# Minibinder interface on a BamD-like protein

A tryptophan sits at the heart of this binding site, with a helical face of leucine, arginine and tyrosine on one side and a proline-containing stretch on the other. The target is an outer membrane lipoprotein BamD-like domain-containing protein from a Vulcanimicrobiota bacterium, and the binder has 64 residues in three helices. All structures and outcomes here are computed predictions, untested by experiment.

Target sequence: MRSLIALGLTLAQAAVTSAPGDRYFGKLKMSALRVRYETMQLKKRYENHQLLPDQTMHLVLLTDDAFRQWAQRYPKDAWLPSTGYALAQLYEELPGTEARDRAVALLRYVTSHFPETPYAARSRDQLHRGVAVKPIPAWARSTPQPSPSPPASPAPAAPSPTPYWVSTASSDGGSLRNADVGYFA

Starting binder: MARRAANNFFWAATDEDVEAYLQRWIDALKSSEGDLGDEDLEALAEELRQDVEDYREWRARRRR

This is the structural model for those sequences.
């Protein structure tokens, strides 16, 4: 009898602490697991040169928006420190000061809010060494200065619309800048 | 307060409880995100299992 009550209380506490699988966050309405999946996929596609740095940054900012709302709503979710660390690692691969600053912010968030985790230990080590600003990689600099893409007309001949990074209504502006800043409540 | 309640789940839960928790969330993702193939779901599950192993190895180091 007593073990059944203790088990039920423990399971109920875990359910309140962690985001349910059918709870969605951010402008793109991502579940917590979708945030982790998108982080993994963006990293893979970027490393395979399938996305340009700016395209990747745009999509990771949307994923980060979902992460931040998830962290605000379920601040003790056990998946936050590993997912936050994975997001920081993706930002560390991207060029520019905004990516570096967001990586640092995530590493600080993991360290301060989840100090007793391996991801906090890794985050402290990285913060101690410093996180460098990366230059635009050579493979992404194929256009020397351009001028806008004069051969950008190939898109009109693409009858296979696969809206991976654009399908949202907010993709027309890039107003994702309003989604930066801290993960603290 | 229980500001580390989320960390307590992985520290206190049995392997069986952790696997059930993972499977429940993978199933929910599968049913609501039907565009993901089995390989994508398996890769995600493997990443999540690696997280659990990282916690266990880290905990074992601190206790031994």
């Amino acid at each position: 009898m007593r073990s059944l009550i203790a088990l039920g209380l423990t399971l109920a506490q875990a359910a309140v602490t962690s985001a349910p699988g059918d709870r969605y966050f951010g402008k793109l309405k991502m579940s917590a697991l979708r945030v982790r999946y998108e982080t993994m996929q963006l990293k893979k596609r970027y490393e395979n040169h399938q996305l340009l740095p700016d395209q990747t940054m745009h999509l990771v900012l949307l994923t980060d928006d979902a992460f931040r709302q998830w962290a605000q709503r379920y601040p003790k979710d056990a998946w936050l420190p590993s997912t936050g660390y994975a997001l920081a690692q993706l930002y560390e691969e991207l060029p520019g000061t905004e990516a570096r600053d967001r990586a640092v912010a995530l590493l600080r968030y993991v360290t301060s809010h989840f100090p007793e985790t391996p991801y906090a230990a890794r985050s402290r080590d990285q913060l101690h060494r410093g996180v460098a600003v990366k230059p635009i990689p050579a493979w992404a600099r194929s256009t020397p200065q351009p001028s806008p893409s004069p051969p950008a007309s190939p898109a009109p001949a693409a009858p296979s619309p696969t809206p991976y990074w654009v399908s949202t209504a907010s993709s027309d502006g890039g107003s994702l800048r309003n989604a930066d800043v801290g993960y603290f409540a | 307060m229980a500001r580390r309640a989320a960390n307590n789940f992985f520290w206190a839960a049995t392997d069986e409880d952790v696997e059930a928790y993972l499977q429940r969330w993978i199933d929910a993702l599968k049913s609501s995100e039907g565009d993901l193939g089995d390989e994508d779901l398996e890769a995600l599950a493997e990443e999540l299992r690696q997280d659990v192993e990282d916690y266990r190895e880290w905990r074992a180091r601190r206790r031994r």

That tryptophan is the target's W79, initially contacted by all three binder helices. Each mutant is built on the baseline, the best binder so far, and compared with it.

## The target's R36 and Y119 surfaces

Here's the takeaway for T14S with E47N: predicted binding improves. In binder helix 3, N47 replaces a salt bridge to target R36 with a hydrogen bond and still packs on target M40. Loop position 14 has no steady contact before or after. A neutral amide apparently suffices beside this arginine, though neither mutation is tested alone. Both enter the baseline.

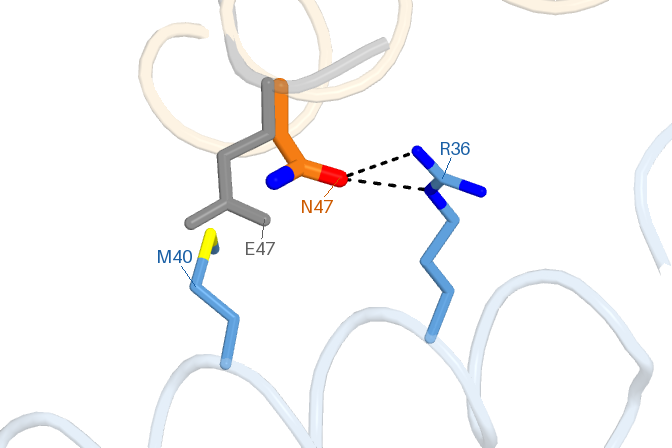
E47N beside target R36 and M40, with the old side chain gray, the new one orange and target residues blue. Dashes in these pictures mark polar contacts in a single prediction; the discussion ignores those that don't recur across predictions.

The binder next receives D17S and Y55H, and predicted binding declines sharply. No reliable pose emerges. Binder D17 only grazes target L11 in the baseline, whereas Y55 in helix 3 lies against target T117, P118 and Y119. The smaller, more polar histidine may cover that patch poorly.

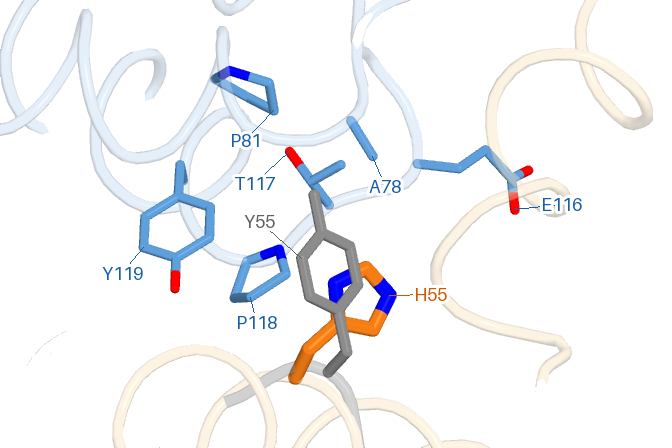
Y55H with target T117, P118, Y119 and neighboring residues.

## The edges of the site

The A20I/R24Y/R62Y mutant is expected to bind far worse. It also lacks a dependable pose. Binder A20 and R24 in helix 2 normally just brush the target around L11, while R62 pairs with target E116. Tyrosine cannot keep that salt bridge, but the cause remains unresolved.

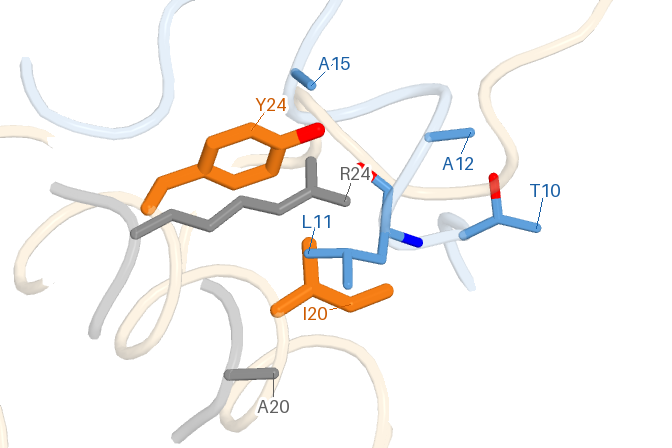
R24Y and A20I, laid onto the baseline pose, near target T10, L11, A12 and A15.

For Y21H, Y55Q and W58T, binding is likely much looser than the baseline's. The pose shifts. Binder H21 still reaches target W79 but loses the tyrosine's contacts with A14 and S18. In helix 3, Q55 keeps only target Y119 and T58 only P118. Shrinking three aromatics plausibly removes too much packing surface.

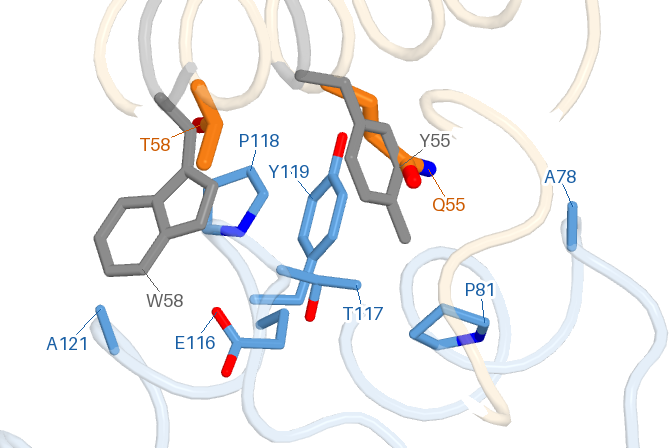
Y55Q and W58T facing target T117, P118, Y119 and A121.

The takeaway for F9M with A12P is that predicted binding deteriorates. The binder repositions, and residue 9 in helix 1 leaves target A14 for K76. Binder position 12 makes no lasting contact either way, but proline could disturb the helix.

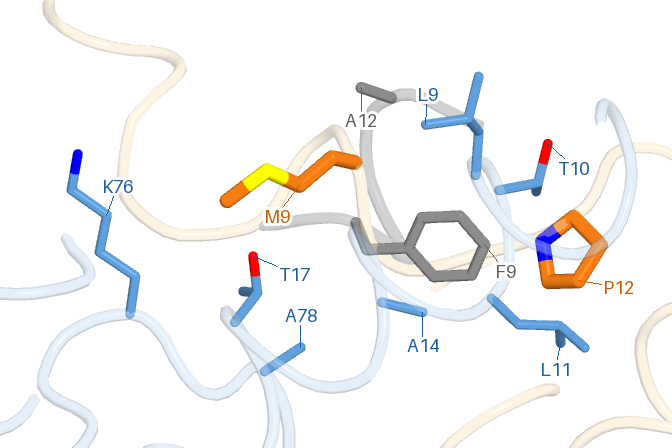
F9M and A12P near target L11, A14 and K76.

With A5I and Y55R, the outcome is a steep decline in modelled binding. Binder position 5 stays clear of the target, while R55 gives up all the tyrosine's packing on target T117, P118 and Y119. A flexible, charged side chain seems a poor substitute for a flat ring here.

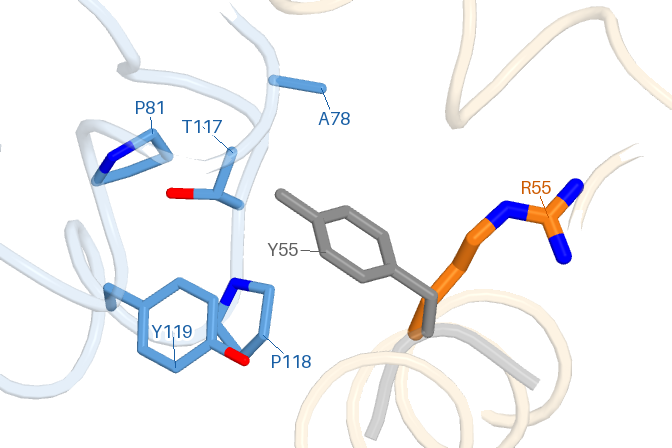
Y55R beside target T117, P118 and Y119.

## The target's L33 to Y37 face

Here's the deal with S32A/E33D/L44Q: it is predicted to bind much worse. Binder E33 hydrogen-bonds to target S31 and forms a salt bridge with R34, but the shorter aspartate hardly reaches either. Binder Q44 packs on target L33 and Y37 instead of R36 and Y37, putting a polar group on a largely nonpolar surface. Position 32 remains marginal. Lost reach and added polarity could both contribute.

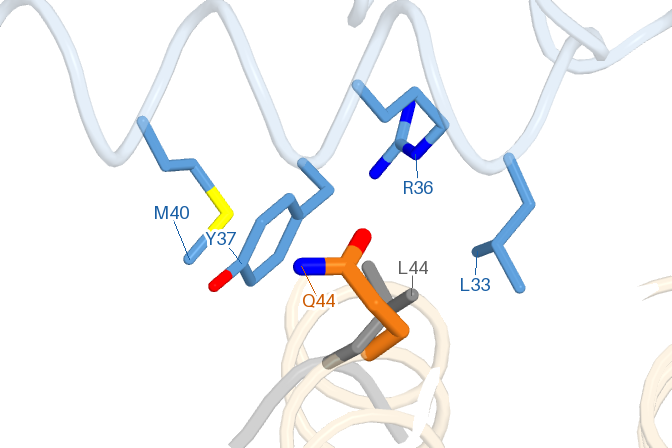
L44Q among target L33, R36, Y37 and M40.

F9Y, R24G and E33L give a binder that is likely far looser than the baseline. It has no trustworthy pose. Leucine cannot reproduce binder E33's polar bonds to target S31 and R34, and glycine may weaken helix 2. The effect of adding a hydroxyl to binder F9, which normally rests on target A14, is unknown.

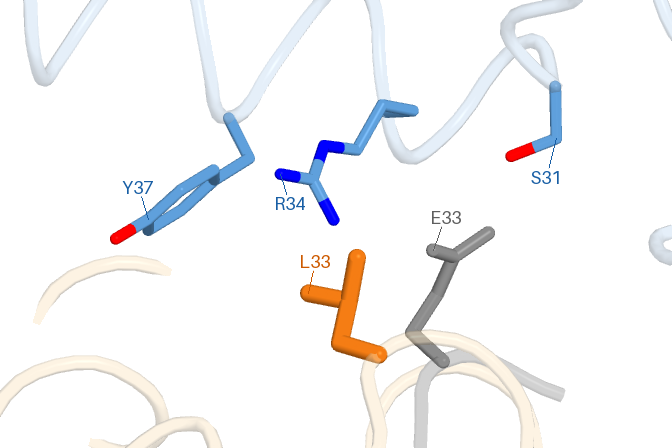
E33L near target S31, R34 and Y37.

## The target's W79 and its flanks

For F10V with D17Q, the upshot is that computed binding deteriorates. Binder F10 packs on target A78 and W79, whereas valine only skims A78. Binder Q17 gains packing on target L11, but the pose moves and binder L44 loses target Y37. The new contact apparently does not offset the losses.

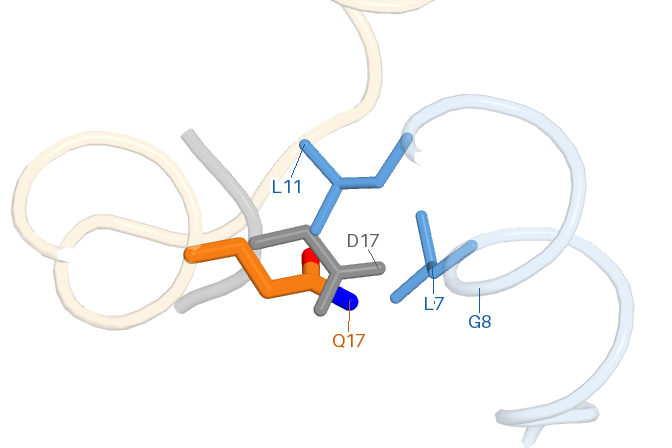
D17Q near target L7, G8 and L11, with the old binder laid onto the new pose.

The binder takes A5L, L36M and D54E, and predicted binding falls heavily. Binder L5 scarcely meets the target, and M36 packs on target Y37 as leucine does. Binder E54 keeps the salt bridge to target R122 but loses the hydrogen bond to Y119. Aspartate's length may fit better, though such modest contact changes hardly explain so large a drop.

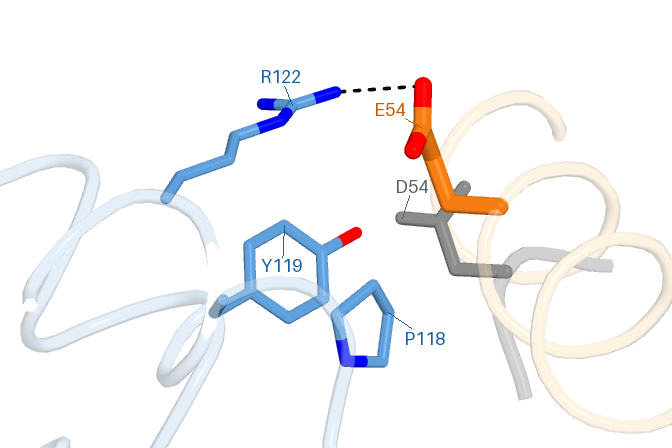
D54E with target P118, Y119 and R122.

The A20Y/L22F/W58T mutant is modelled to bind far worse. Binder Y20 finds no stable partner, while F22 turns a glancing contact with target W79 into packing. Binder T58 again holds only target P118, losing T117 and A121. Both mutants carrying W58T fare badly, suggesting that the broad indole ring matters.

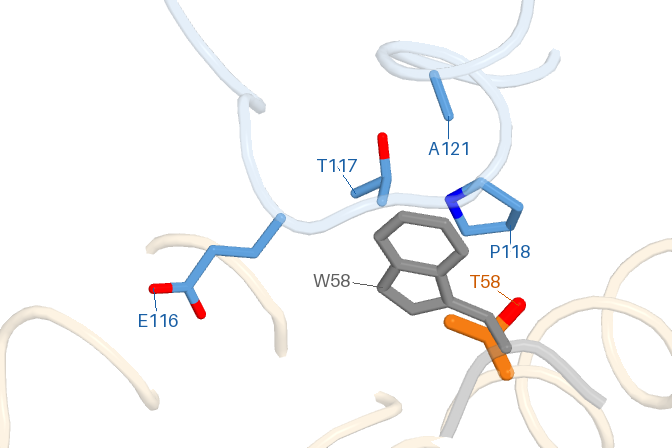
W58T opposite target E116, T117, P118 and A121.

With A12N, W25Q and Y55F, binding is likely looser than the baseline's. Binder position 12 remains out of contact. In helix 2, Q25 retains target L33 but loses S18 and W79. Binder F55 keeps target T117 and P118, yet both it and binder D54 lose Y119. The decline is milder than in the other position 55 mutants, hinting that a six-membered ring preserves part of tyrosine's role, although the accompanying mutations differ.

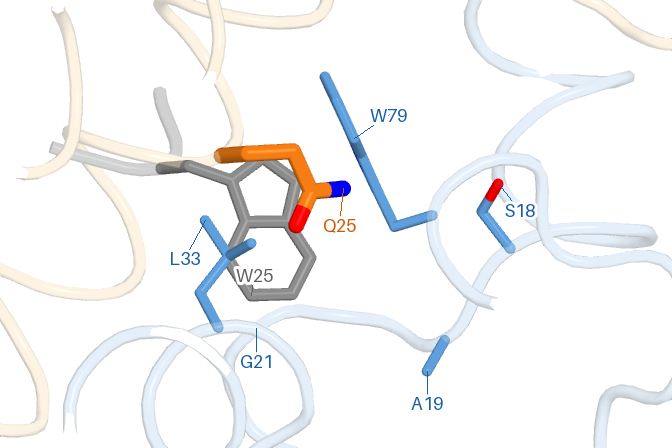
W25Q among target S18, G21, L33 and W79.

## Helices 2 and 3 around the target's R36

The takeaway for E33N, L48R and Q50I is that predicted binding deteriorates severely. No pose is credible. Binder L48 normally nestles among target L33, R36 and W79, so arginine would likely bury a positive charge beside another. Binder N33 also lacks the charge to pair with target R34, while Q50 has only a faint contact with target Y119 to lose.

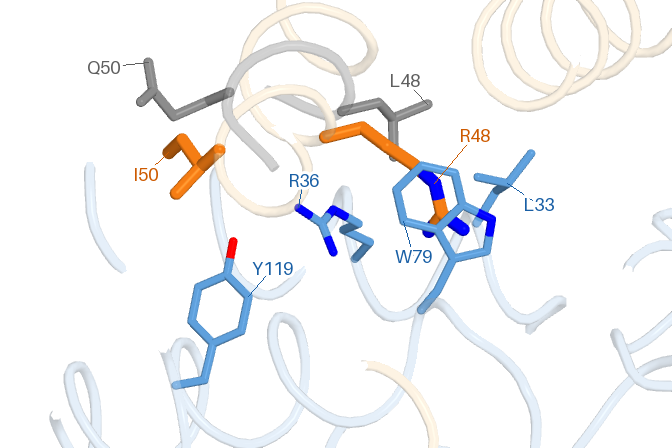
L48R and Q50I, laid onto the baseline pose, near target L33, R36, W79 and Y119.

F10L, D40V and L44S go into the binder, and the outcome is a decline in expected binding. Binder L10 preserves packing on target A78 and W79. V40 still lies against target Y37 without the hydrogen bond, and S44 is barely in reach of target L33 and Y37. The pose shifts, and binder D35 loses its salt bridge to target R34. As with L44Q, removing the leucine is a plausible cause.

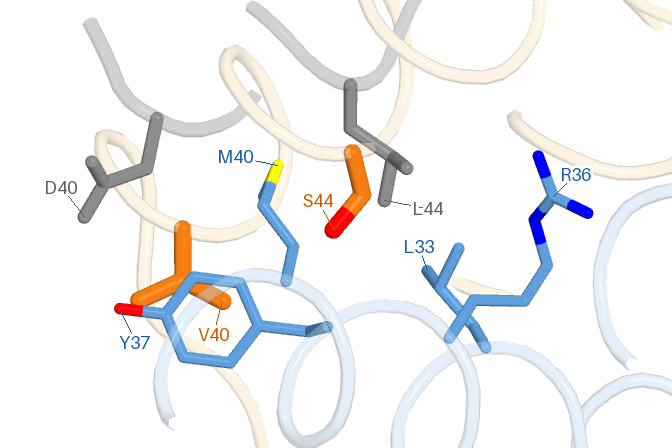
L44S and D40V facing target L33, R36, Y37 and M40.

Here's the deal with S32H/D40G/D51T: it is predicted to bind better. Binder H32 packs on target G21, which serine merely grazes. G40 nearly lets go of target Y37, so the aspartate's hydrogen bond looks dispensable. Binder T51 trades the salt bridge to target R36 for a hydrogen bond and gives up hydrogen bonds to S82 and Y119, but packs on Y119 as well as W79. A neutral, partly nonpolar side chain may suit this spot between two rings, though no mutation is isolated. All three join the baseline.

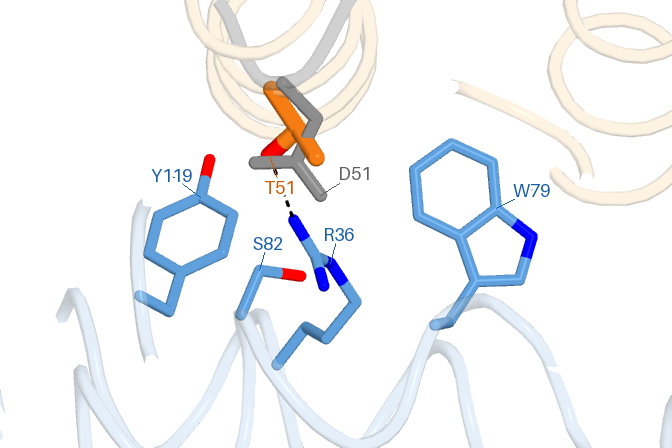
D51T among target R36, W79, S82 and Y119.

R3F with L36V is likely a looser binder than the baseline. F3, in the binder's N-terminal loop, gains packing on target L7 where arginine has no steady contact. Binder V36 keeps target Y37 but loses R34. Valine's shorter reach and weaker helix preference may outweigh the new contact.

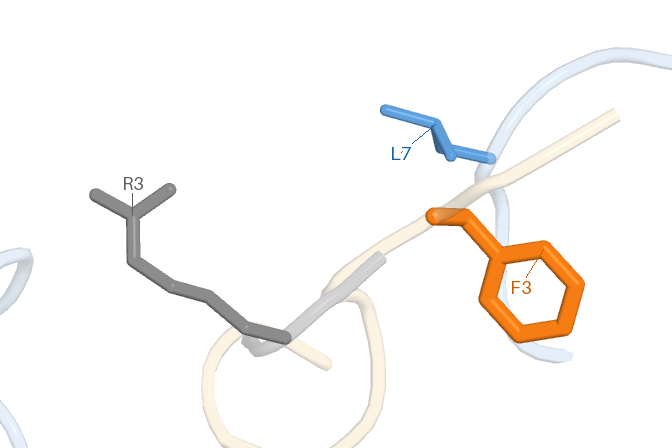
R3F beside target L7, with the old binder laid onto the new pose.

## The whole interface

The best design carries T14S, S32H, D40G, E47N and D51T. It is predicted to bind far better than the starting binder, with a confidently modelled interface.

Final binder: MARRAANNFFWAASDEDVEAYLQRWIDALKSHEGDLGDEGLEALAENLRQTVEDYREWRARRRR

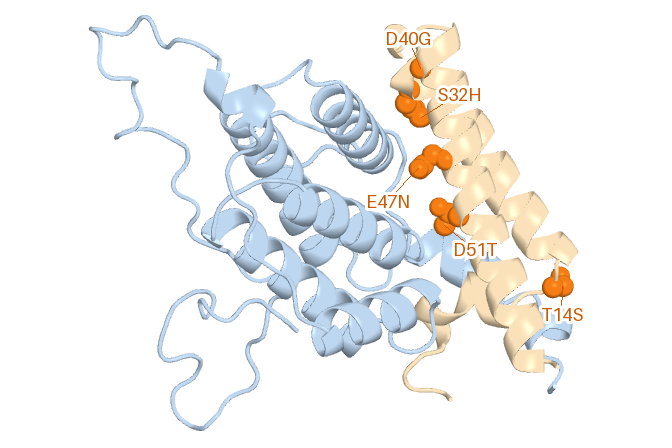
The final complex, with the target pale blue, the binder pale orange and side chains that differ from the start as orange spheres.

Since mutations are only tested in groups, preferences at single positions are inferences. The predictions favor large hydrophobic side chains around target W79, supplied by binder F10, Y21, W25 and L48. They also favor binder Y55 and W58 across target T117 and P118, F9 against target A14, and leucines at binder 36 and 44 on the target's Y37 face.

Acidic side chains suit binder positions 33 and 35, facing target R34, and position 54, facing target R122 and Y119. Glutamate is favored at 33 and aspartate at 54. Binder R4 and R62 pair with target E116. Beside target R36, the best design uses neutral hydrogen bonders, N47 and T51, and it adds packing on target G21 through H32.

The predictions argue against shrinking the aromatics, putting polar or charged side chains at binder 44 and 48, and altering E33. Extra peripheral contacts appear unlikely to make up for weakened central packing.